The target was transcription elongation factor GreAB from Pseudomonadota, possibly just one domain of it.

Target sequence: MSRAFTKESTDDLVAGELPERPVPVHPNYVTPRGLEQLQARAKALQGEHEKLLAQAEEDSAAKQKLREIERDQRYLKAQLERAESVDPAGQPRDEVHFGAAVTMRGEDGKAHRFAIVGDDEADVAAGRISWASPLAKAMMGARVGDSVKWHRPAGDAEVEIVEIAYPRKS

Starting antibody Fv, numbered sequentially along each chain: VH: EVQLQQSGADLVKPGASVKLSCTASGFELTKHYVHWVKQRPEQGLEWIGRILEQFFVAKYDPKFQGKATITTDTSSNTAYLQLSSLTSEDTAVYYCASTDRGRPYTMEYWGQGTSVTVSS VL: DIQMTQSPASLSASVGETVTITCRASGNIKTDVAWYQQKQGKSPQLLVYSADKLEDGVPSRFSGSGSGTQYSLKINSLQPEDFGSYYCQHQRNSLFTFGGGTKLEIK

The two are predicted to dock like this:
Amino acid sequence: MSRAFTKESTDDLVAGELPERPVPVHPNYVTPRGLEQLQARAKALQGEHEKLLAQAEEDSAAKQKLREIERDQRYLKAQLERAESVDPAGQPRDEVHFGAAVTMRGEDGKAHRFAIVGDDEADVAAGRISWASPLAKAMMGARVGDSVKWHRPAGDAEVEIVEIAYPRKS
Amino acid sequence: EVQLQQSGADLVKPGASVKLSCTASGFELTKHYVHWVKQRPEQGLEWIGRILEQFFVAKYDPKFQGKATITTDTSSNTAYLQLSSLTSEDTAVYYCASTDRGRPYTMEYWGQGTSVTVSS
Amino acid sequence: DIQMTQSPASLSASVGETVTITCRASGNIKTDVAWYQQKQGKSPQLLVYSADKLEDGVPSRFSGSGSGTQYSLKINSLQPEDFGSYYCQHQRNSLFTFGGGTKLEIK
Repeated sequence: MSRAFTKESTDDLVAGELPERPVPVHPNYVTPRGLEQLQARAKALQGEHEKLLAQAEEDSAAKQKLREIERDQRYLKAQLERAESVDPAGQPRDEVHFGAAVTMRGEDGKAHRFAIVGDDEADVAAGRISWASPLAKAMMGARVGDSVKWHRPAGDAEVEIVEIAYPRKS
Repeated sequence: EVQLQQSGADLVKPGASVKLSCTASGFELTKHYVHWVKQRPEQGLEWIGRILEQFFVAKYDPKFQGKATITTDTSSNTAYLQLSSLTSEDTAVYYCASTDRGRPYTMEYWGQGTSVTVSS
Repeated sequence: DIQMTQSPASLSASVGETVTITCRASGNIKTDVAWYQQKQGKSPQLLVYSADKLEDGVPSRFSGSGSGTQYSLKINSLQPEDFGSYYCQHQRNSLFTFGGGTKLEIK
């Protein structure tokens, strides 16, 4: 109910009520699985778009959803066009690079594990960070036994790399 | 064959900036680490930092943080060292050096060096 | 912060002699120690990597050794072309450190 009034706060955009999703200027490195997920997402949006087109002529809620889908389709098209698949099997296995799963341990003995992935694959709650994130960049090129400064809201922490793993490619 | 060709000598004023270049032939920068090394007259070697171009990651010795900026340009296969706020302590020969990612702990190939003189 | 203390700072020796240059780290380091030769007015050249492995084209009279905090470069039967400066180098935490250097002069 209240959402009708918040749509107009973004109305400084040409023709649309929604701002475009920003596309990063850095390369779009993706894992092979991440590329498959982007492709599947684009296909799913295309199917949803086709269904809503049939309904949108007479329904303002369907028109709004259609605009959201079309914005997301533009984003995904840009990301798929820019995508550069990086196969983890080809990485130097003794260093942290794109596609690594990295285990690190702080002075308190707590372990933290992050996989380094593409922007659209990132989900910190699931232990995946973008290769372009500050933590991933701090770890890049490190090997087991190296210390890394982890900048956090609570302050800087020094952590030791204790394991580097790369997924196998089937 | 692998070769690193560095830009020519520079004479610069205190407070200015300089940007040195290091052009690779025989390999692509994206598969190599590129290092920069300083040598003041009659002094030893000092490591400044290195870059891995593929991921835009440069790391520096703490004493060069804020002084040095290492960048690359893949289209020209060239690495750069920018030095800011120059003082007489920056008068030195600057070397670029590279190695394959498979041997990341050495400096296998060296450029010829670039002399920078900071003079008022 | 690992410092590399290289000794001696200078050394005079005759052709045919055997010399040893040492490099000591201020803390524990891995065996990824490299040795470089720099002739007067020239760029450094890699001699030894991984503490004891010779770079391709380096004469077998050069040898590296060491572990822990202490590493050595040995030059057997010095030749006239061996005179110059020598540097050890170590990497830890993606930071690279050179030793202070050893100037090897003919006598």

All structures and binding effects described here were inferred by computation, not observed in experiments.

## Step 1: VH F56->W / VL S94->L

With VH F56->W / VL S94->L, the modelled interface improved over the starting design. In CDR-H2, VH F56 had rested against target P27 and W131, whereas the larger tryptophan lay along the V25, H26 and P27 loop. In CDR-L3, VL S94 had only grazed target G141, A142 and D146, while leucine settled against G141, A142 and V148.

VH K59 lost its hydrogen bond to the target M140 backbone and VH Y105 lost one to R143, but VL K30 no longer sat near the like charge of R143. Added nonpolar contact may have helped, though neither mutation could be credited alone. This variant became the parent.

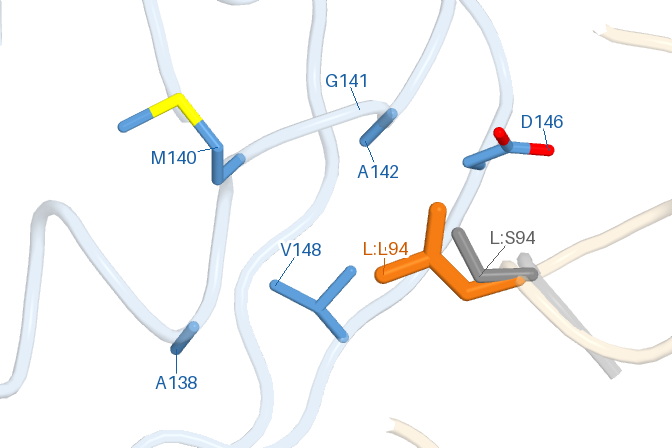
VL S94->L near target G141, A142, D146 and V148, with the old side chain gray, the new one orange and target residues blue. Throughout, dashed lines are the polar contacts of just the one model drawn; only those that persist from model to model count as bonds in the text.

## Step 2: VH W56->Q / VL Q91->Y

VH W56->Q / VL Q91->Y scored level with the parent. Glutamine gave up the tryptophan's contacts with target V25, H26 and P27. VL 91 kept its hydrogen bond to target R143, which ran through the antibody backbone and so needed no particular side chain. Either the tryptophan contributed little or the tyrosine offset its loss. The parent was kept.

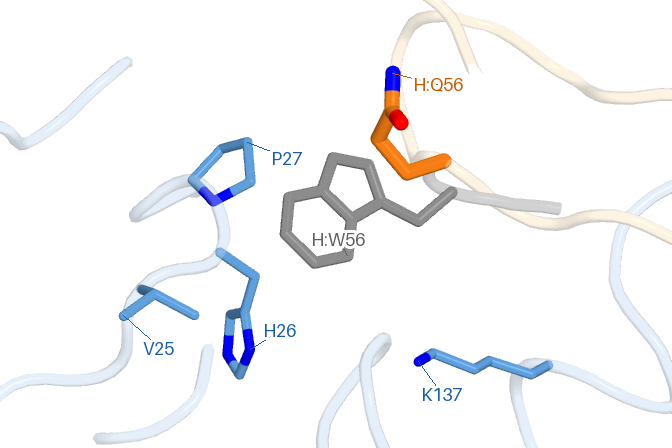
VH W56->Q beside target V25, H26, P27 and K137.

## Step 3: VH R101->S

VH R101->S was computed to be unfavorable and was dropped. This CDR-H3 arginine had only brushed target P92, and serine made no lasting contact. So small a difference did not explain the result, although the arginine's charge or its support of the loop might have mattered.

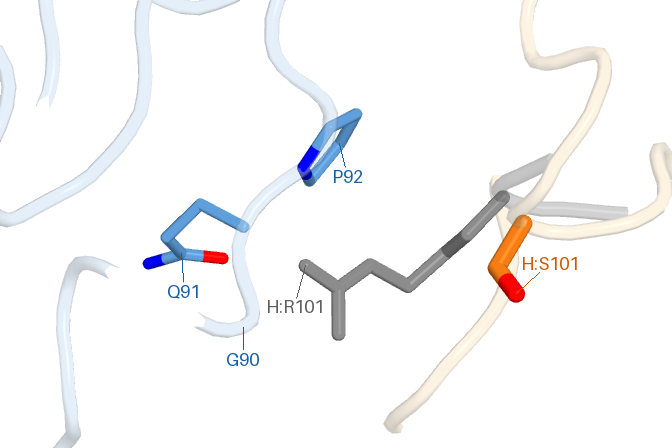
VH R101->S near target G90, Q91 and P92.

## Step 4: VH V57->I

The modelled interface deteriorated with VH V57->I. Valine had leaned on target M140, and isoleucine reached K137 as well, while VL K30 gained a hydrogen bond to the target V144 backbone. However, VH F55 lost its contact with M140. The extra carbon may have crowded the neighboring ring off the methionine, costing more than the new contacts returned. Valine stayed.

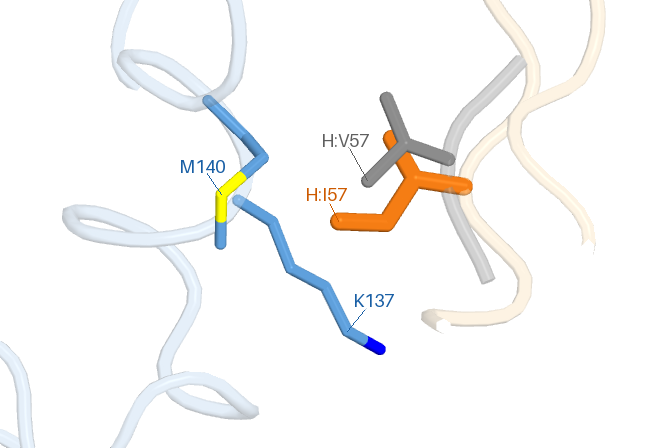
VH V57->I against target K137 and M140.

## Step 5: VH F55->Y

VH F55->Y scored above the parent. Phenylalanine had occupied a largely aromatic patch formed by target Y29, F98, W131 and M140. Tyrosine kept all of that, added contact with H97, and formed hydrogen bonds to H97 and the F98 backbone.

Because this mutation came alone, the gain belonged to it. The hydroxyl apparently found polar partners beside a hydrophobic site without disturbing the fit of the ring. It was carried forward.

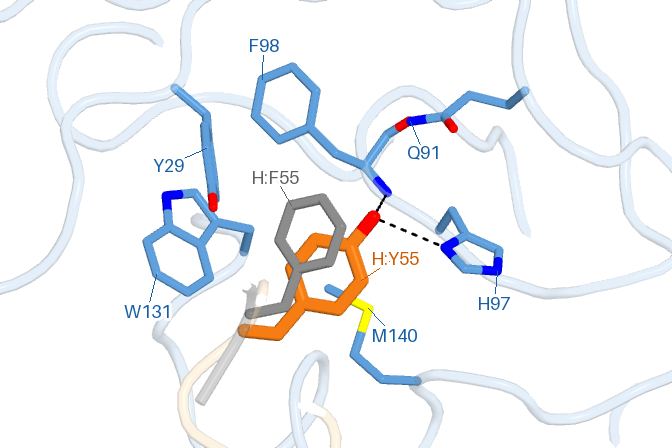
VH F55->Y among target Y29, H97, F98, W131 and M140.

## Step 6: VH Q54->V / VH P104->G

VH Q54->V / VH P104->G was predicted to make no real difference. VH 54 bonded to target Y29 through its own backbone, and valine did so just as glutamine had. In CDR-H3, proline had rested on target E95, while glycine left it and only skimmed R143. Neither original side chain appeared essential, but the parent stood.

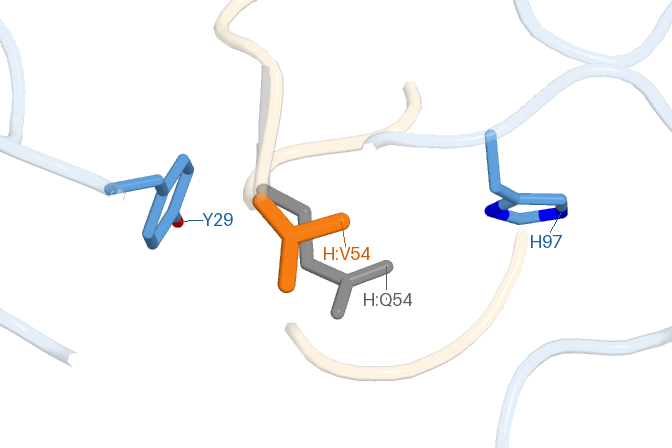
VH Q54->V near target Y29 and H97.

## Step 7: VH R50->Y / VH L52->I

The computed effect of VH R50->Y / VH L52->I was neutral. Arginine's hydrogen bond to the target M140 backbone became a glancing tyrosine contact, and isoleucine lost leucine's faint touch on target H97. VH Y33 also lost its bond to target E95, and VL L94 its contact with V148. The contacts did not explain why these losses were tolerated. Neither mutation was retained.

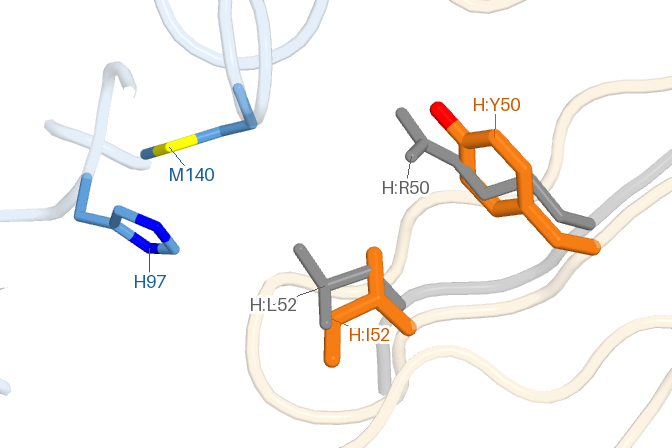
VH R50->Y / VH L52->I near target H97 and M140.

## Step 8: VH Y55->W / VH K59->E

VH Y55->W / VH K59->E scored far below the parent. The complex could not be modelled reliably, so no new contacts could be read from it. Tyrosine had sat in the aromatic patch, and lysine against target A138. Tryptophan is bulkier and lacks the hydroxyl, so it may not have fitted, but the charge reversal at VH 59 could also have been responsible. Both were discarded.

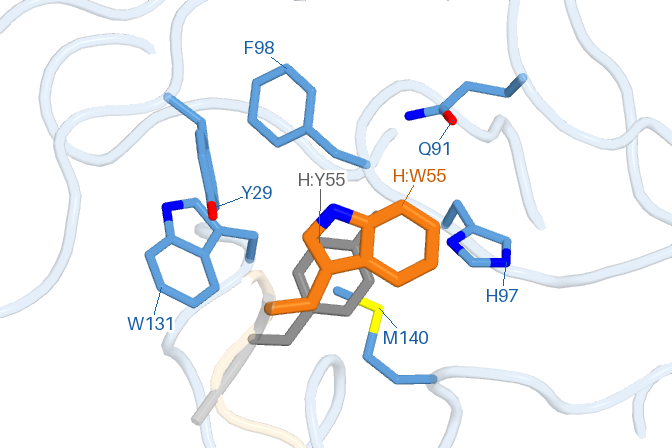
VH Y55->W, laid onto the parent's pose, with target Y29, H97, F98, W131 and M140.

## Step 9: VL R92->K / VL L94->I

VL R92->K / VL L94->I left the predicted binding about the same. Arginine had made a salt bridge with target D146 and a hydrogen bond to the G145 backbone, whereas lysine only hovered near them. Isoleucine kept target G141 and A142 but missed V148. These CDR-L3 contacts seemed to carry less weight than their appearance suggested, and the parent continued unchanged.

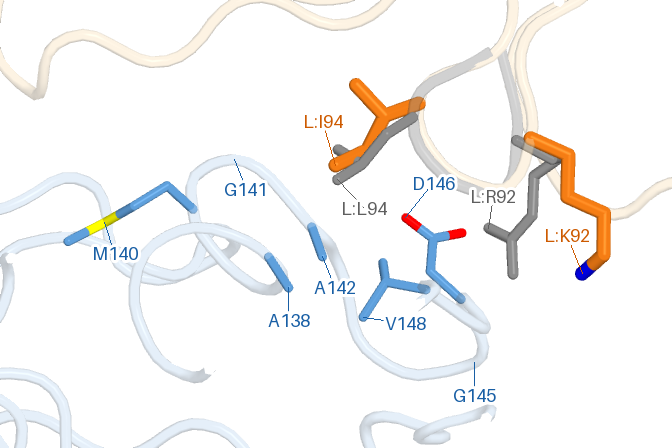
VL R92->K / VL L94->I along target G141, A142, G145, D146 and V148.

## Step 10: VL L94->N

On its own, VL L94->N was expected neither to help nor to hurt. Asparagine traded leucine's contacts with target G141, A142 and V148 for a hydrogen bond to the M140 backbone. This stretch seemed to offer both nonpolar surface and accessible backbone, so either chemistry could serve. Leucine remained.

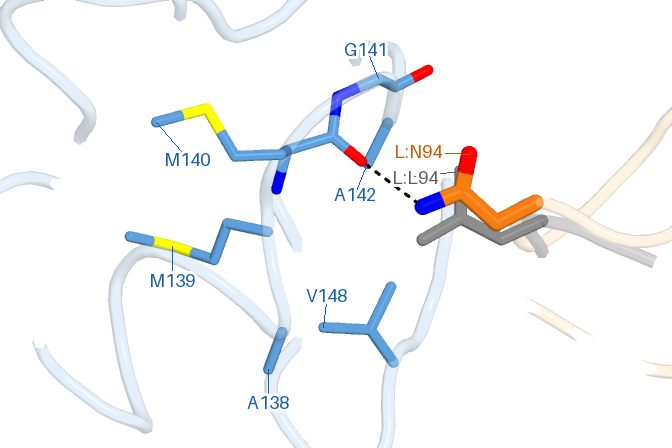
VL L94->N beside target M140, G141, A142 and V148.

## Step 11: VH Y55->K / VH Y105->M

VH Y55->K / VH Y105->M was expected to hurt. Lysine only grazed target Y29, abandoning the rest of the aromatic patch and the tyrosine's hydrogen bonds, while methionine lay against target R143 as VH Y105 had.

The antibody also moved on the target. VH Y33 picked up target H97 and VH L52 reached M140, but VH Q54 lost its backbone bond to Y29 and VH V57 lost K137. A flexible, charged chain replacing the ring was the likelier cause, though it was not isolated. The variant was set aside.

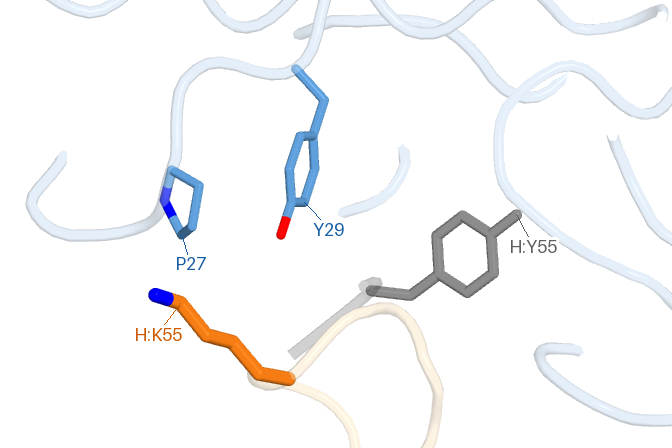
VH Y55->K near target P27 and Y29, with the parent laid onto the new pose.

## Step 12: VH Y55->V / VL Q91->W

Under VH Y55->V / VL Q91->W, the modelled interface deteriorated sharply. Of the tyrosine's partners, valine retained only target M140. VL 91 was in marginal contact with target R143 both before and after, and VH Y105 gained contact with E95. Valine was probably too short to span the patch, although a cost from the bulky tryptophan could not be excluded. The parent was kept.

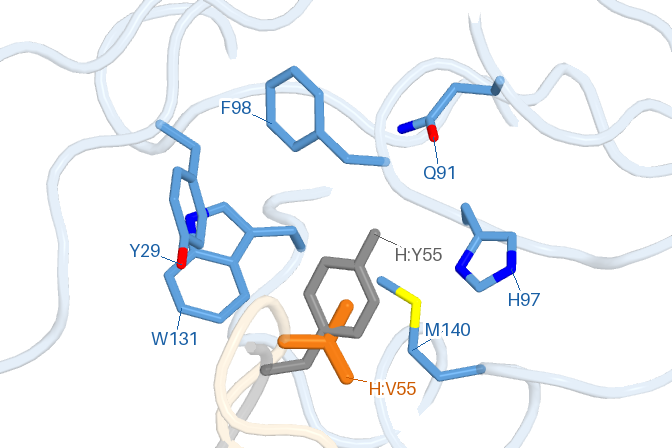
VH Y55->V facing target Y29, H97, F98, W131 and M140.

## Step 13: VH Y33->R / VH L52->M

VH Y33->R / VH L52->M was computed to be favorable. In CDR-H1, tyrosine's hydrogen bond to target E95 became a salt bridge, with arginine complementing the acid's charge. Leucine had scarcely reached target H97, whereas the longer, more flexible methionine lay against M140 and G141.

VH W56 also gained a backbone hydrogen bond to target K137, and VH Y105 came against E95. Both mutations made chemical sense, but their shares could not be separated. Together they defined the new parent.

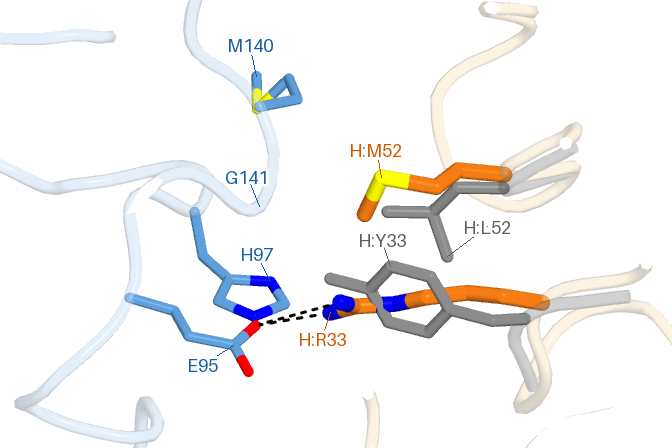
VH Y33->R / VH L52->M with target E95, H97, M140 and G141.

## Step 14: VH R33->T / VH Y55->I

VH R33->T / VH Y55->I fell far below the parent in the predictions. Threonine lost the salt bridge to target E95. Isoleucine still touched target Y29, H97, F98 and M140 and made a backbone bond to Y29, but it lost W131 and the hydrogen bonds to H97 and F98.

In the altered binding orientation, VH R50 took over E95 and bonded to the target G141 backbone, and VH M52 reached H97, while VH W56 left the V25 to P27 loop. The substitute contacts apparently could not make up for the combined losses, and the pair was dropped.

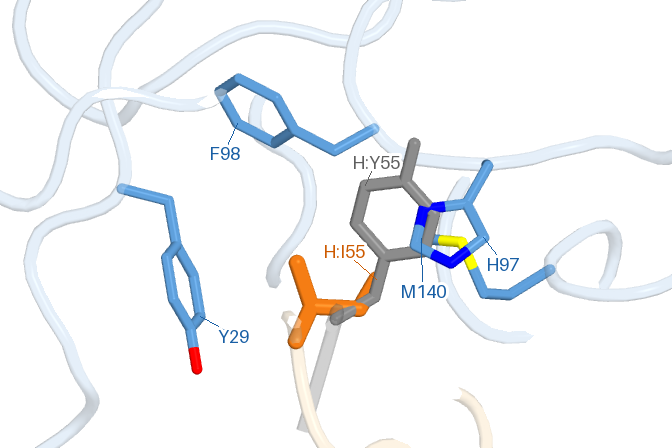
VH Y55->I with target Y29, H97, F98 and M140, the parent laid onto the new pose.

## Step 15: VL R92->K

VL R92->K alone scored on a par with the parent. Arginine's bonds to target G145 and D146 again faded to light contact, and VL Q91 lost its backbone bond to R143. This supported the idea that the salt bridge was dispensable, at least while a positive charge remained nearby. Arginine was retained.

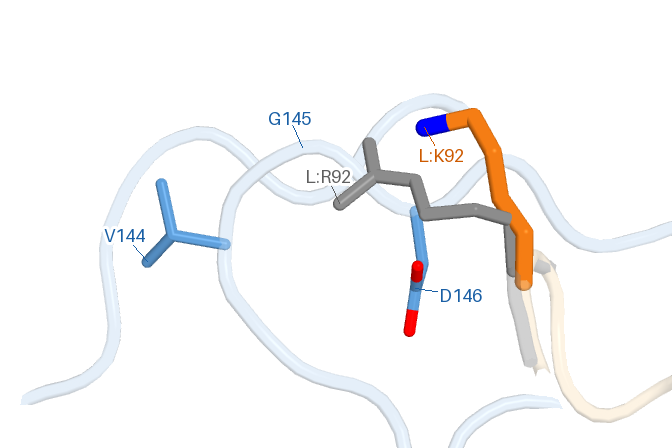
VL R92->K beside target V144, G145 and D146.

## The final design

The best design came from step 13 and carried VH Y33->R / VH L52->M / VH F55->Y / VH F56->W / VL S94->L. It scored far above the start, with a confidently predicted interface.

Final sequence: VH: EVQLQQSGADLVKPGASVKLSCTASGFELTKHRVHWVKQRPEQGLEWIGRIMEQYWVAKYDPKFQGKATITTDTSSNTAYLQLSSLTSEDTAVYYCASTDRGRPYTMEYWGQGTSVTVSS VL: DIQMTQSPASLSASVGETVTITCRASGNIKTDVAWYQQKQGKSPQLLVYSADKLEDGVPSRFSGSGSGTQYSLKINSLQPEDFGSYYCQHQRNLLFTFGGGTKLEIK

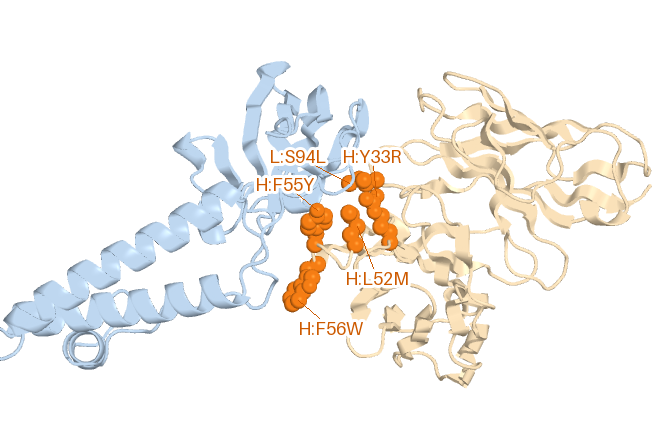
The final complex, with the target pale blue, the antibody pale orange and side chains that differ from the start as orange spheres.

The predictions most clearly favored tyrosine at VH 55, with its ring among target Y29, F98, W131 and M140 and its hydroxyl available to H97 and the F98 backbone. Every variant that replaced this tyrosine scored lower, though each carried another mutation too. They also favored, as a pair, a positive arginine at VH 33 facing target E95 and a flexible nonpolar methionine at VH 52 against M140 and G141.

VH W56 and VL L94 arrived with a predicted gain, but each could be replaced in a variant that scored level. VH 54 and VL 92 also tolerated the substitutions tried. Target R143 was held by VH Y105 and the acidic VL D32, the latter never varied. The changes to avoid, according to the models, were giving up VH Y55, enlarging VH V57 to isoleucine and trimming VH R101 to serine.